# Mutations in an antibody Fv modelled against a DUF3349 protein

The target was a DUF3349 domain-containing protein from Pseudomonadota.

Target sequence: MGKKLSPEQNDLYKRVDEVLHYLWDPIGVSGVPEARDEYHSYLPVVFSMLIRDCPKNEISEYLVNIEVDSMGLPKNKINADSIADLLIQWKAKIFE

Starting Fv, numbered sequentially along each chain: VH: QVQLVQSEAEVKKPGSSVKVSCKASGGDLYFFFDSWVRQAPGQGLEWMGGILLIFGRTNYAQKFQGRVTITADKSTSTAYMELSSLRSEDTAVYYCARKDMLATSYSYNDYTYWGQGTLVTVSS VL: DIQMTQSPSSLSASVGDRVTITCRASQSILKFLNWYQQKPGKAPKLLIYAASSLASGVPSRFSGSGSGTDFTLTISSLQPEDFATYYCQQFSNLMITFGQGTKVEIK

Backbone model:
């Protein structure tokens, strides 16, 4: 039953990883090599949401939920919206 | 159709290890998250850990960290769970379960599949 | 870890009764919640995914609702084959947790 990820899907997975680590980075660990996997438990979920064409607000809500409930931070809705929009734009560009 | 077939029941002594296998029909790995879940007699379901098969990335429940190792062999479409330093309270049925991380809300298929379970009995 | 608490732990009901089982998460899991049915000696079977979506082949008397921290599984008219234990399970991240289970017994 299983199929390998397409080249576009593999590229998107890498882009999501980079966006979460370098651009979203709510606890500020992008400069710490030992923390490169800090967001890896969320990465497959965000990737899945993009592949399933979840709307921007659903992706943004997921990011905010991590910020508030998993990390104990104040929510940053404006940034989460921007990150979700960027992720959707990356998917659109890669699958063009 | 995905079917998950697990290895046979085992009887083990305390202090030893057990390695349970879970073989999927269908060959190639995809974006699956395979979990190992156990159930002691009369008890509820307890997640032990899982593996994102295509990348080999593992997550472990804190309770089992250090005792459980989950691996996969892509060439045989088989996942493995090894539990070390067995105790009598590790007596349980061990299930593998597979979640398709890319399934859509319009899919006709369930995207979580379960093996038949493997009874591991730990006794002196 | 995200704790999942089910209520009640067990219940007895008659065929035809409306049965409600609740599940509460220790933090918001949005709609990342599954419901499973398990009959004695069998592997669990998925009933509801994404809090409210009915899995393939599951009778329409089963429904799920909720988001955030509070979730409900409803069986609108209990049938004899619904004797089982029911579990909620969160998957908002890949550190999976289950509720402790609710045993449904038919009078």
């Amino acid at each position: 039953m299983g199929k390998k990820l397409s080249p576009e899907q593999n590229d998107l997975y890498k882009r999501v990883d980079e966006v979460l680590h370098y651009l979203w980075d709510p606890i500020g660990v992008s400069g710490v090599p030992e923390a490169r996997d800090e967001y890896h438990s969320y990465l497959p979920v965000v990737f899945s949401m993009l592949i399933r064409d979840c709307p921007k607000n659903e992706i943004s809500e997921y990011l905010v939920n991590i910020e508030v409930d998993s990390m104990g931070l104040p929510k940053n809705k404006i940034n989460a919206d921007s990150i979700a929009d960027l992720l959707i734009q990356w998917k659109a560009k890669i699958f063009e | 159709q995905v079917q998950l077939v697990q290895s046979e029941a085992e009887v083990k002594k305390p202090g030893s290890s057990v390695k349970v296998s879970c073989k999927a029909s269908g060959g190639d790995l995809y974006f699956f998250f395979d979990s190992w879940v156990r159930q002691a007699p009369g008890q509820g379901l307890e997640w032990m850990g899982g593996i994102l098969l295509i990348f080999g990335r593992t997550n472990y429940a804190q309770k089992f960290q250090g005792r459980v190792t989950i691996t996969a062999d892509k060439s045989t479409s088989t996942a493995y769970m090894e539990l070390s330093s067995l105790r009598s309270e590790d007596t349980a049925v061990y299930y593998c379960a597979r979640k398709d991380m890319l399934a859509t809300s319009y899919s006709y298929n369930d995207y979580t599949y379960w093996g038949q379970g493997t009874l591991v009995t730990v006794s002196s | 870890d995200i704790q999942m608490t089910q209520s009640p732990s067990s219940l007895s009901a008659s065929v035809g009764d409306r049965v409600t089982i609740t599940c509460r998460a220790s933090q918001s899991i949005l709609k990342f919640l599954n419901w499973y049915q398990q009959k004695p000696g069998k592997a669990p079977k998925l009933l509801i995914y994404a809090a409210s979506s009915l899995a393939s082949g599951v009778p329409s008397r089963f429904s799920g609702s909720g988001s955030g921290t509070d979730f409900t599984l409803t069986i609108s008219s209990l049938q004899p084959e619904d004797f089982a234990t029911y579990y909620c399970q969160q998957f908002s991240n890949l550190m999976i947790t289950f509720g402790q289970g609710t045993k449904v017994e038919i009078k």

All structures and outcomes were computed, with each candidate judged by a score of its predicted interface rather than by experiment.

## 1. CDR-H2, H3 and L1

Heavy-chain L52F + L102V + light-chain L30I was predicted to bind far worse than the starting design, which remained the parent. The leucines had packed against target P44 (heavy-chain L52), target L5, F47 and I51 (heavy-chain L102), and target E61, Y62 and N65 (light-chain L30). Reshaping them may have spoiled the fit, but the candidate could not be placed reliably, and no single mutation could be blamed.

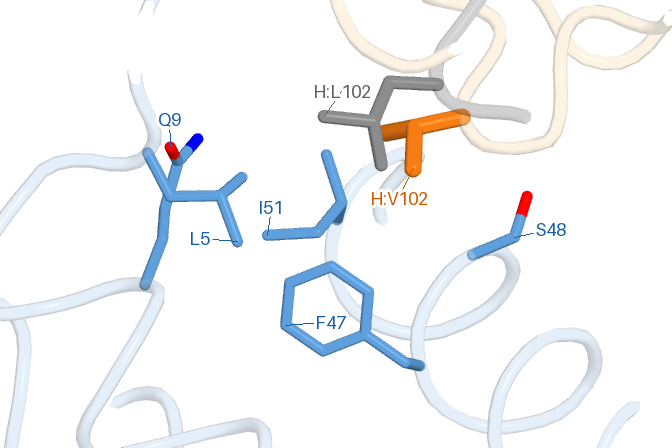
Heavy-chain L102V, with the old side chain gray, the new one orange, and target L5, F47 and I51 among the residues in blue. Dashes in these pictures mark polar contacts in a single prediction; the text follows the consensus of the predictions, so the two can differ.

## 2. CDR-L3

Light-chain S92F was predicted to improve binding and was carried forward. Serine had offered only a backbone hydrogen bond to target Y62. Phenylalanine kept that bond and packed against target Y62, N65 and I66, suggesting that its ring covered surface beyond serine's reach. Nearby, light-chain N93 and L94 gained contact with target S41, although heavy-chain F31 and L102 lost their packing with target P44 and I51, respectively.

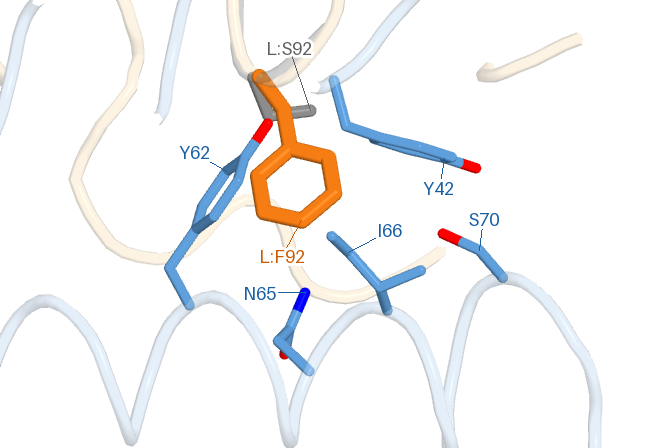
Light-chain S92F beside target Y62, N65 and I66.

## 3. CDR-H1 and L3

Heavy-chain L29D + Y30S + light-chain N93S was far superior by the score and became the parent. Both serines preserved existing contacts, heavy-chain S30 with target K3 and K4, and light-chain S93 with target S41 and Y42. Heavy-chain D29 grazed target K3, where leucine had made no lasting contact. Heavy-chain packing with target P44 and I51 returned, and heavy-chain I54 reached target K4, while heavy-chain L102 left target L5. Smaller side chains and an acid near the lysines may have eased the fit, but their contributions were not separated.

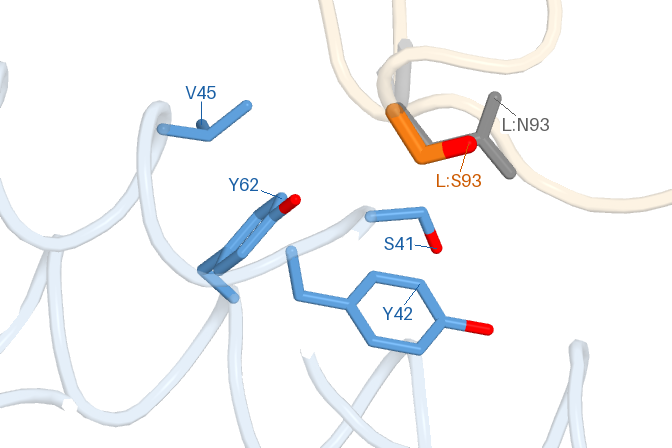
Light-chain N93S with target S41, Y42, V45 and Y62.

## 4. CDR-H2

Heavy-chain F55R + G56D + R57T was predicted to bind better and was retained. Heavy-chain R55 kept phenylalanine's packing against target Y13 but not target L5. Heavy-chain T57 gave up arginine's hydrogen bond and packing with target H40, and position 56 stayed off the interface. Heavy-chain I54 also lost target K4. These losses did not explain the improvement.

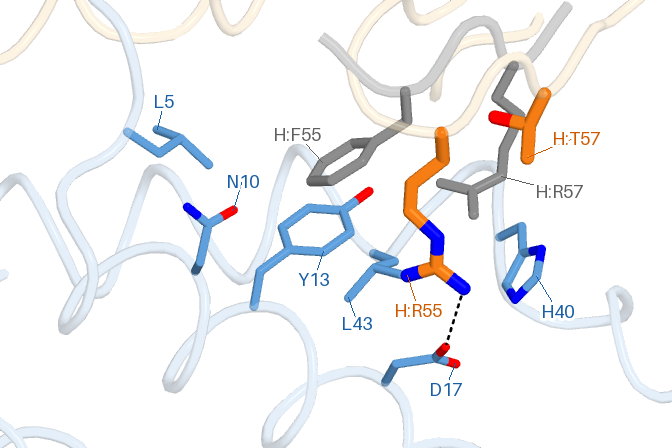
Heavy-chain F55R + R57T with target L5, Y13 and H40.

## 5. CDR-H1 and L1

Heavy-chain F31H + light-chain F32E was predicted to be strongly deleterious and was discarded. Heavy-chain F31 had lain among target L5, Y13, P44 and F47, whereas histidine only hydrogen-bonded to the backbone of target K3. Light-chain E32 lost phenylalanine's packing with target V45 and Y62. Although heavy-chain I54 gained target Y13, the polar replacements probably left these largely hydrophobic patches poorly covered.

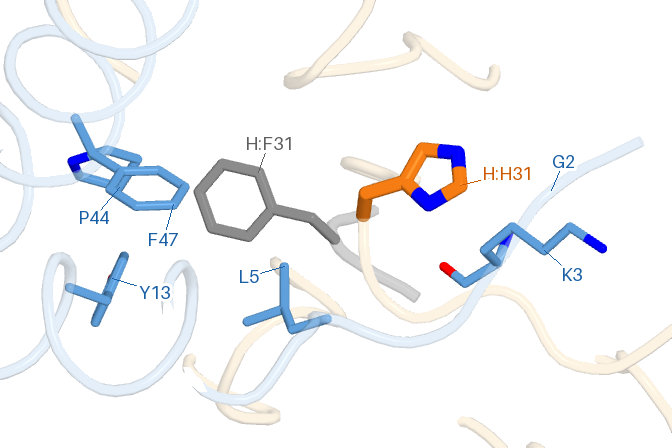
Heavy-chain F31H with target K3, L5, Y13, P44 and F47.

## 6. CDR-H2

Heavy-chain I54V was predicted to be neutral, so the parent was kept. Valine packed against target L5 as isoleucine had, suggesting that the extra carbon mattered little. A new contact between heavy-chain T104 and target R52 brought no evident net benefit.

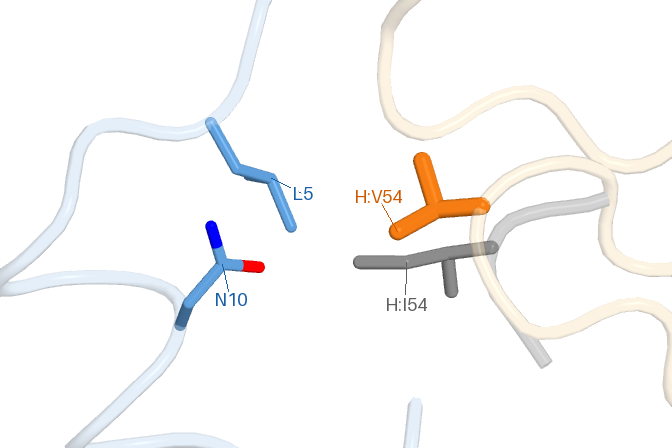
Heavy-chain I54V beside target L5 and N10.

## 7. CDR-H3 and L1

Heavy-chain T104V + light-chain L30Y was far inferior by the score and was dropped. Heavy-chain V104 only brushed target R52, where threonine had had no steady partner. Light-chain Y30 kept target E61 but exchanged leucine's contacts with target Y62 and N65 for target E58, and light-chain S28 lost its backbone hydrogen bond to target N65. The larger ring may have fitted poorly against this helix.

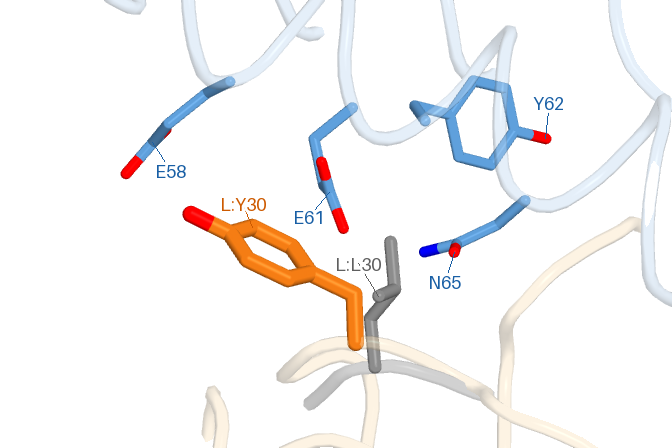
Light-chain L30Y with target E58, E61, Y62 and N65.

## 8. CDR-L1

Light-chain I29S was predicted to impair binding, and isoleucine stayed. Its marginal contact with target N65 disappeared in the candidate, as did the hydrogen bond from light-chain Q27 to target S70. Isoleucine may therefore have acted indirectly, supporting the loop that positioned its neighbours.

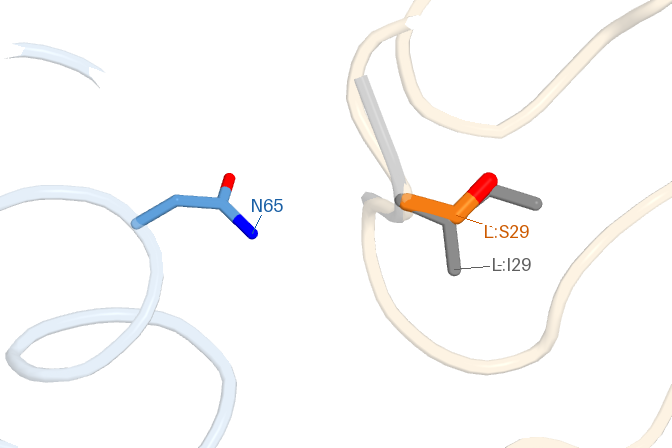
Light-chain I29S near target N65.

## 9. CDR-H1, H2 and L3

With heavy-chain D29K + R55P + light-chain S93Y, the Fv was predicted to bind far worse, and the parent stood. The replaced residues had, respectively, grazed target K3 and K4, packed against target Y13, and met target S41 and Y42. No dependable pose emerged, so charge repulsion, a proline-constrained backbone and crowding by tyrosine remained only possible causes.

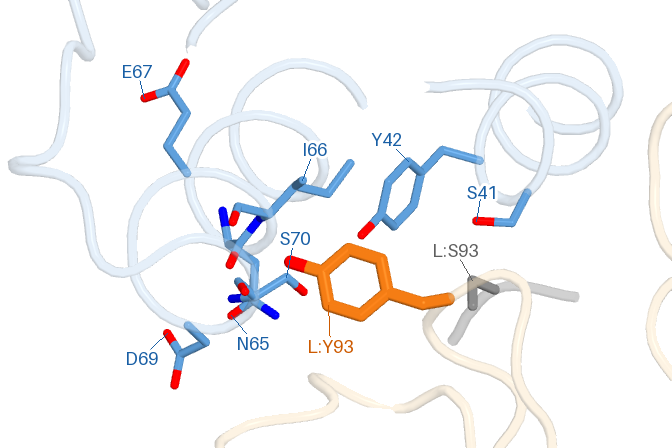
Light-chain S93Y laid onto the parent's pose, with target S41, Y42 and I66.

## 10. CDR-H1, H3 and L3

Heavy-chain D28Y + D100W + light-chain S93L was predicted to impair binding severely and was rejected. In the parent, heavy-chain D28 skimmed target G2 and K3, heavy-chain D100 had no stable target contact, and light-chain S93 lay against target S41 and Y42. Every mutation added bulk, but the candidate's placement was too uncertain to reveal a cause.

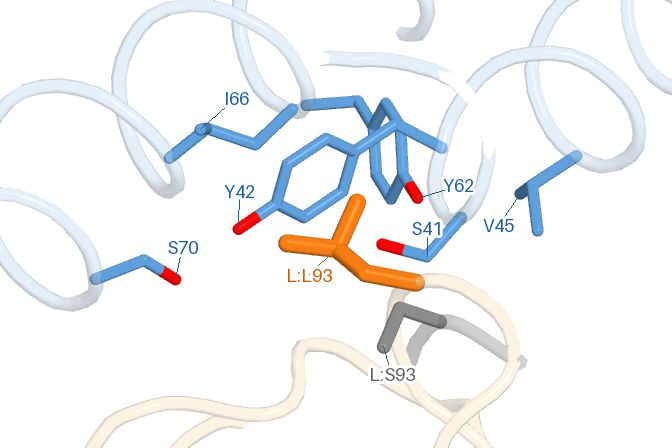
Light-chain S93L superimposed on the parent's pose, with target S41, Y42 and Y62.

## 11. CDR-H1, L1 and L3

Heavy-chain S30H + light-chain S28D + F92K was far inferior to the parent by the score and was not kept. Heavy-chain H30 packed against target K3 and K4 but lacked serine's hydrogen bond to the K3 backbone. Light-chain D28 still bonded to target N65, but lost the bond to target D69 and put a like charge beside it. Light-chain K92 gained hydrogen bonds to target N65 and S70 while losing the ring's packing against target Y62. Repulsion and lost contacts plausibly outweighed the new bonds.

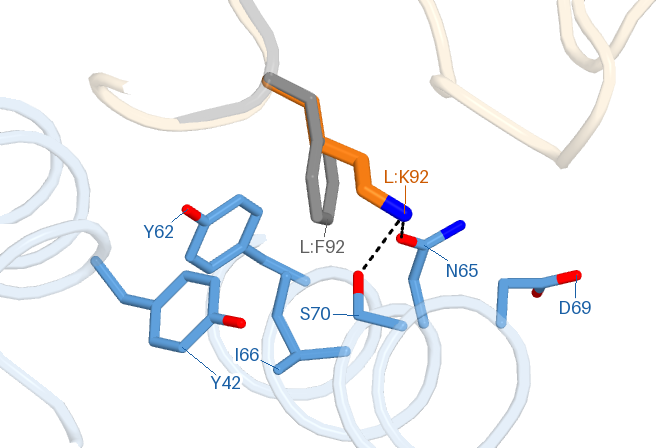
Light-chain F92K with target Y62, N65, I66 and S70.

## 12. CDR-L1 and L3

Light-chain Q27T + S28Y + S93M was predicted to be highly deleterious, leaving the parent unchanged. Light-chain Q27 had hydrogen-bonded to target S70, light-chain S28 had bonded to target N65 and D69, and light-chain S93 had met target S41 and Y42. Disrupted bonds or crowding could have been responsible, but the new contacts could not be modelled with confidence.

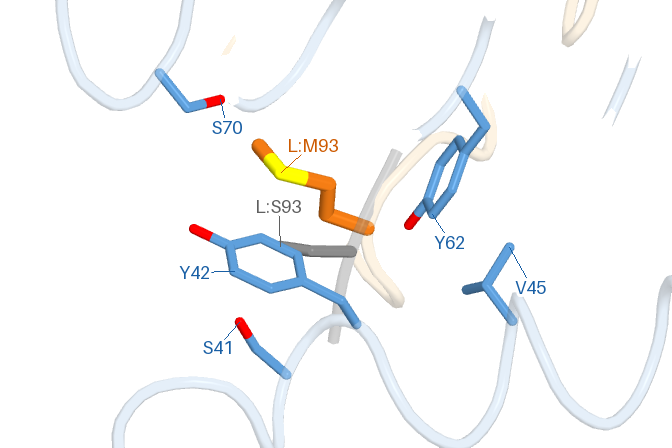
Light-chain S93M with target S41, Y42, V45 and Y62.

## 13. CDR-H3 and L3

Heavy-chain D100G + light-chain F92Y was predicted to bind far worse and was set aside. Light-chain Y92 kept phenylalanine's contacts and added hydrogen bonds to target N65 and the backbone of target I66, while heavy-chain position 100 remained off the interface. However, the pose shifted: the heavy chain picked up target M1, and heavy-chain F31 lost target L5, Y13 and P44. Either glycine's flexibility or the added hydroxyl might have caused the shift.

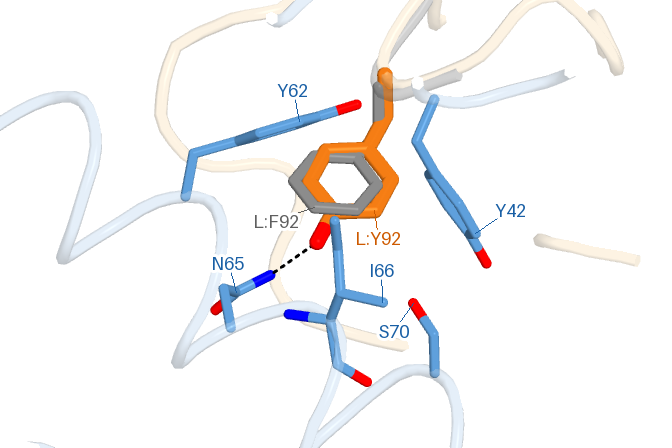
Light-chain F92Y beside target Y62, N65 and I66.

## 14. CDR-H3 and L3

Heavy-chain Y106S + light-chain F91V was predicted to be beneficial and gave the new parent. Neither position contacted the target steadily before or after, so the contacts offered no explanation. An indirect effect of smaller side chains on loop shape was possible.

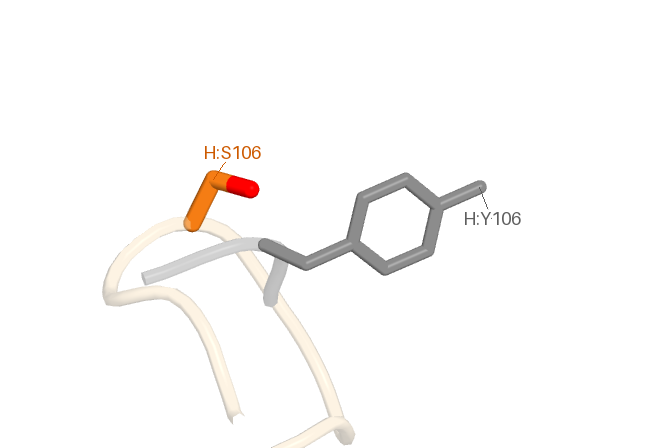
Heavy-chain Y106S, with the old binder laid onto the new pose and no target residue near enough to draw.

## 15. CDR-L1

Light-chain L30D was predicted to impair binding greatly and was not adopted. Leucine had packed against target E61, Y62 and N65, whereas aspartate scarcely reached the latter two. Light-chain S28 also lost its hydrogen bonds to target N65 and its packing with target D69. Aspartate probably offered too little nonpolar surface, and its charge may have been unfavourable near target E61.

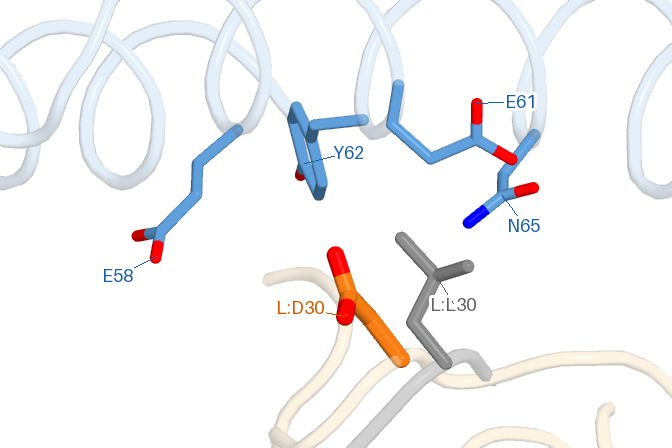
Light-chain L30D with target E58, E61, Y62 and N65.

## The resulting design and the target's preferences

Candidate 14 was the best overall, with a confidently modelled interface, and was predicted to bind far better than the starting design. It carried heavy-chain L29D + Y30S + F55R + G56D + R57T + Y106S and light-chain F91V + S92F + N93S.

Final sequence: VH: QVQLVQSEAEVKKPGSSVKVSCKASGGDDSFFFDSWVRQAPGQGLEWMGGILLIRDTTNYAQKFQGRVTITADKSTSTAYMELSSLRSEDTAVYYCARKDMLATSSSYNDYTYWGQGTLVTVSS VL: DIQMTQSPSSLSASVGDRVTITCRASQSILKFLNWYQQKPGKAPKLLIYAASSLASGVPSRFSGSGSGTDFTLTISSLQPEDFATYYCQQVFSLMITFGQGTKVEIK

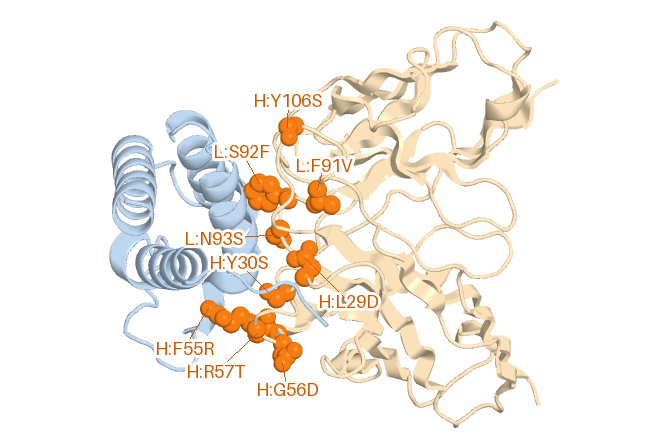
The final complex, with the target pale blue, the binder pale orange and side chains that differ from the start as orange spheres.

The predictions favoured hydrophobic cover of target L5, Y13, P44, F47 and I51, supplied by aromatic heavy-chain F31 and nonpolar heavy-chain L52, M101 and L102, with isoleucine or valine at heavy-chain 54. Alongside these, heavy-chain R55 lay against target Y13, and heavy-chain S30 bonded to the backbone of target K3.

Around target Y62, they favoured leucine at light-chain 30 and phenylalanine at light-chain 32 and 92, the last being the only gain traced to a single mutation. Polar, uncharged light-chain Q27 and S28 supplied hydrogen bonds to target N65, D69 and S70, apparently supported by light-chain I29. Small light-chain S93 and neighbouring L94 met target S41.

The predictions disfavoured aspartate at light-chain 30 and serine at light-chain 29. Less certainly, because these mutations came only in combinations, they disfavoured polar replacements for heavy-chain F31 and light-chain F32 and F92, an acid beside target D69, and bulky residues at light-chain 30 and 93. Extra hydrogen bonds did not rescue candidates that had lost the packing of those phenylalanines.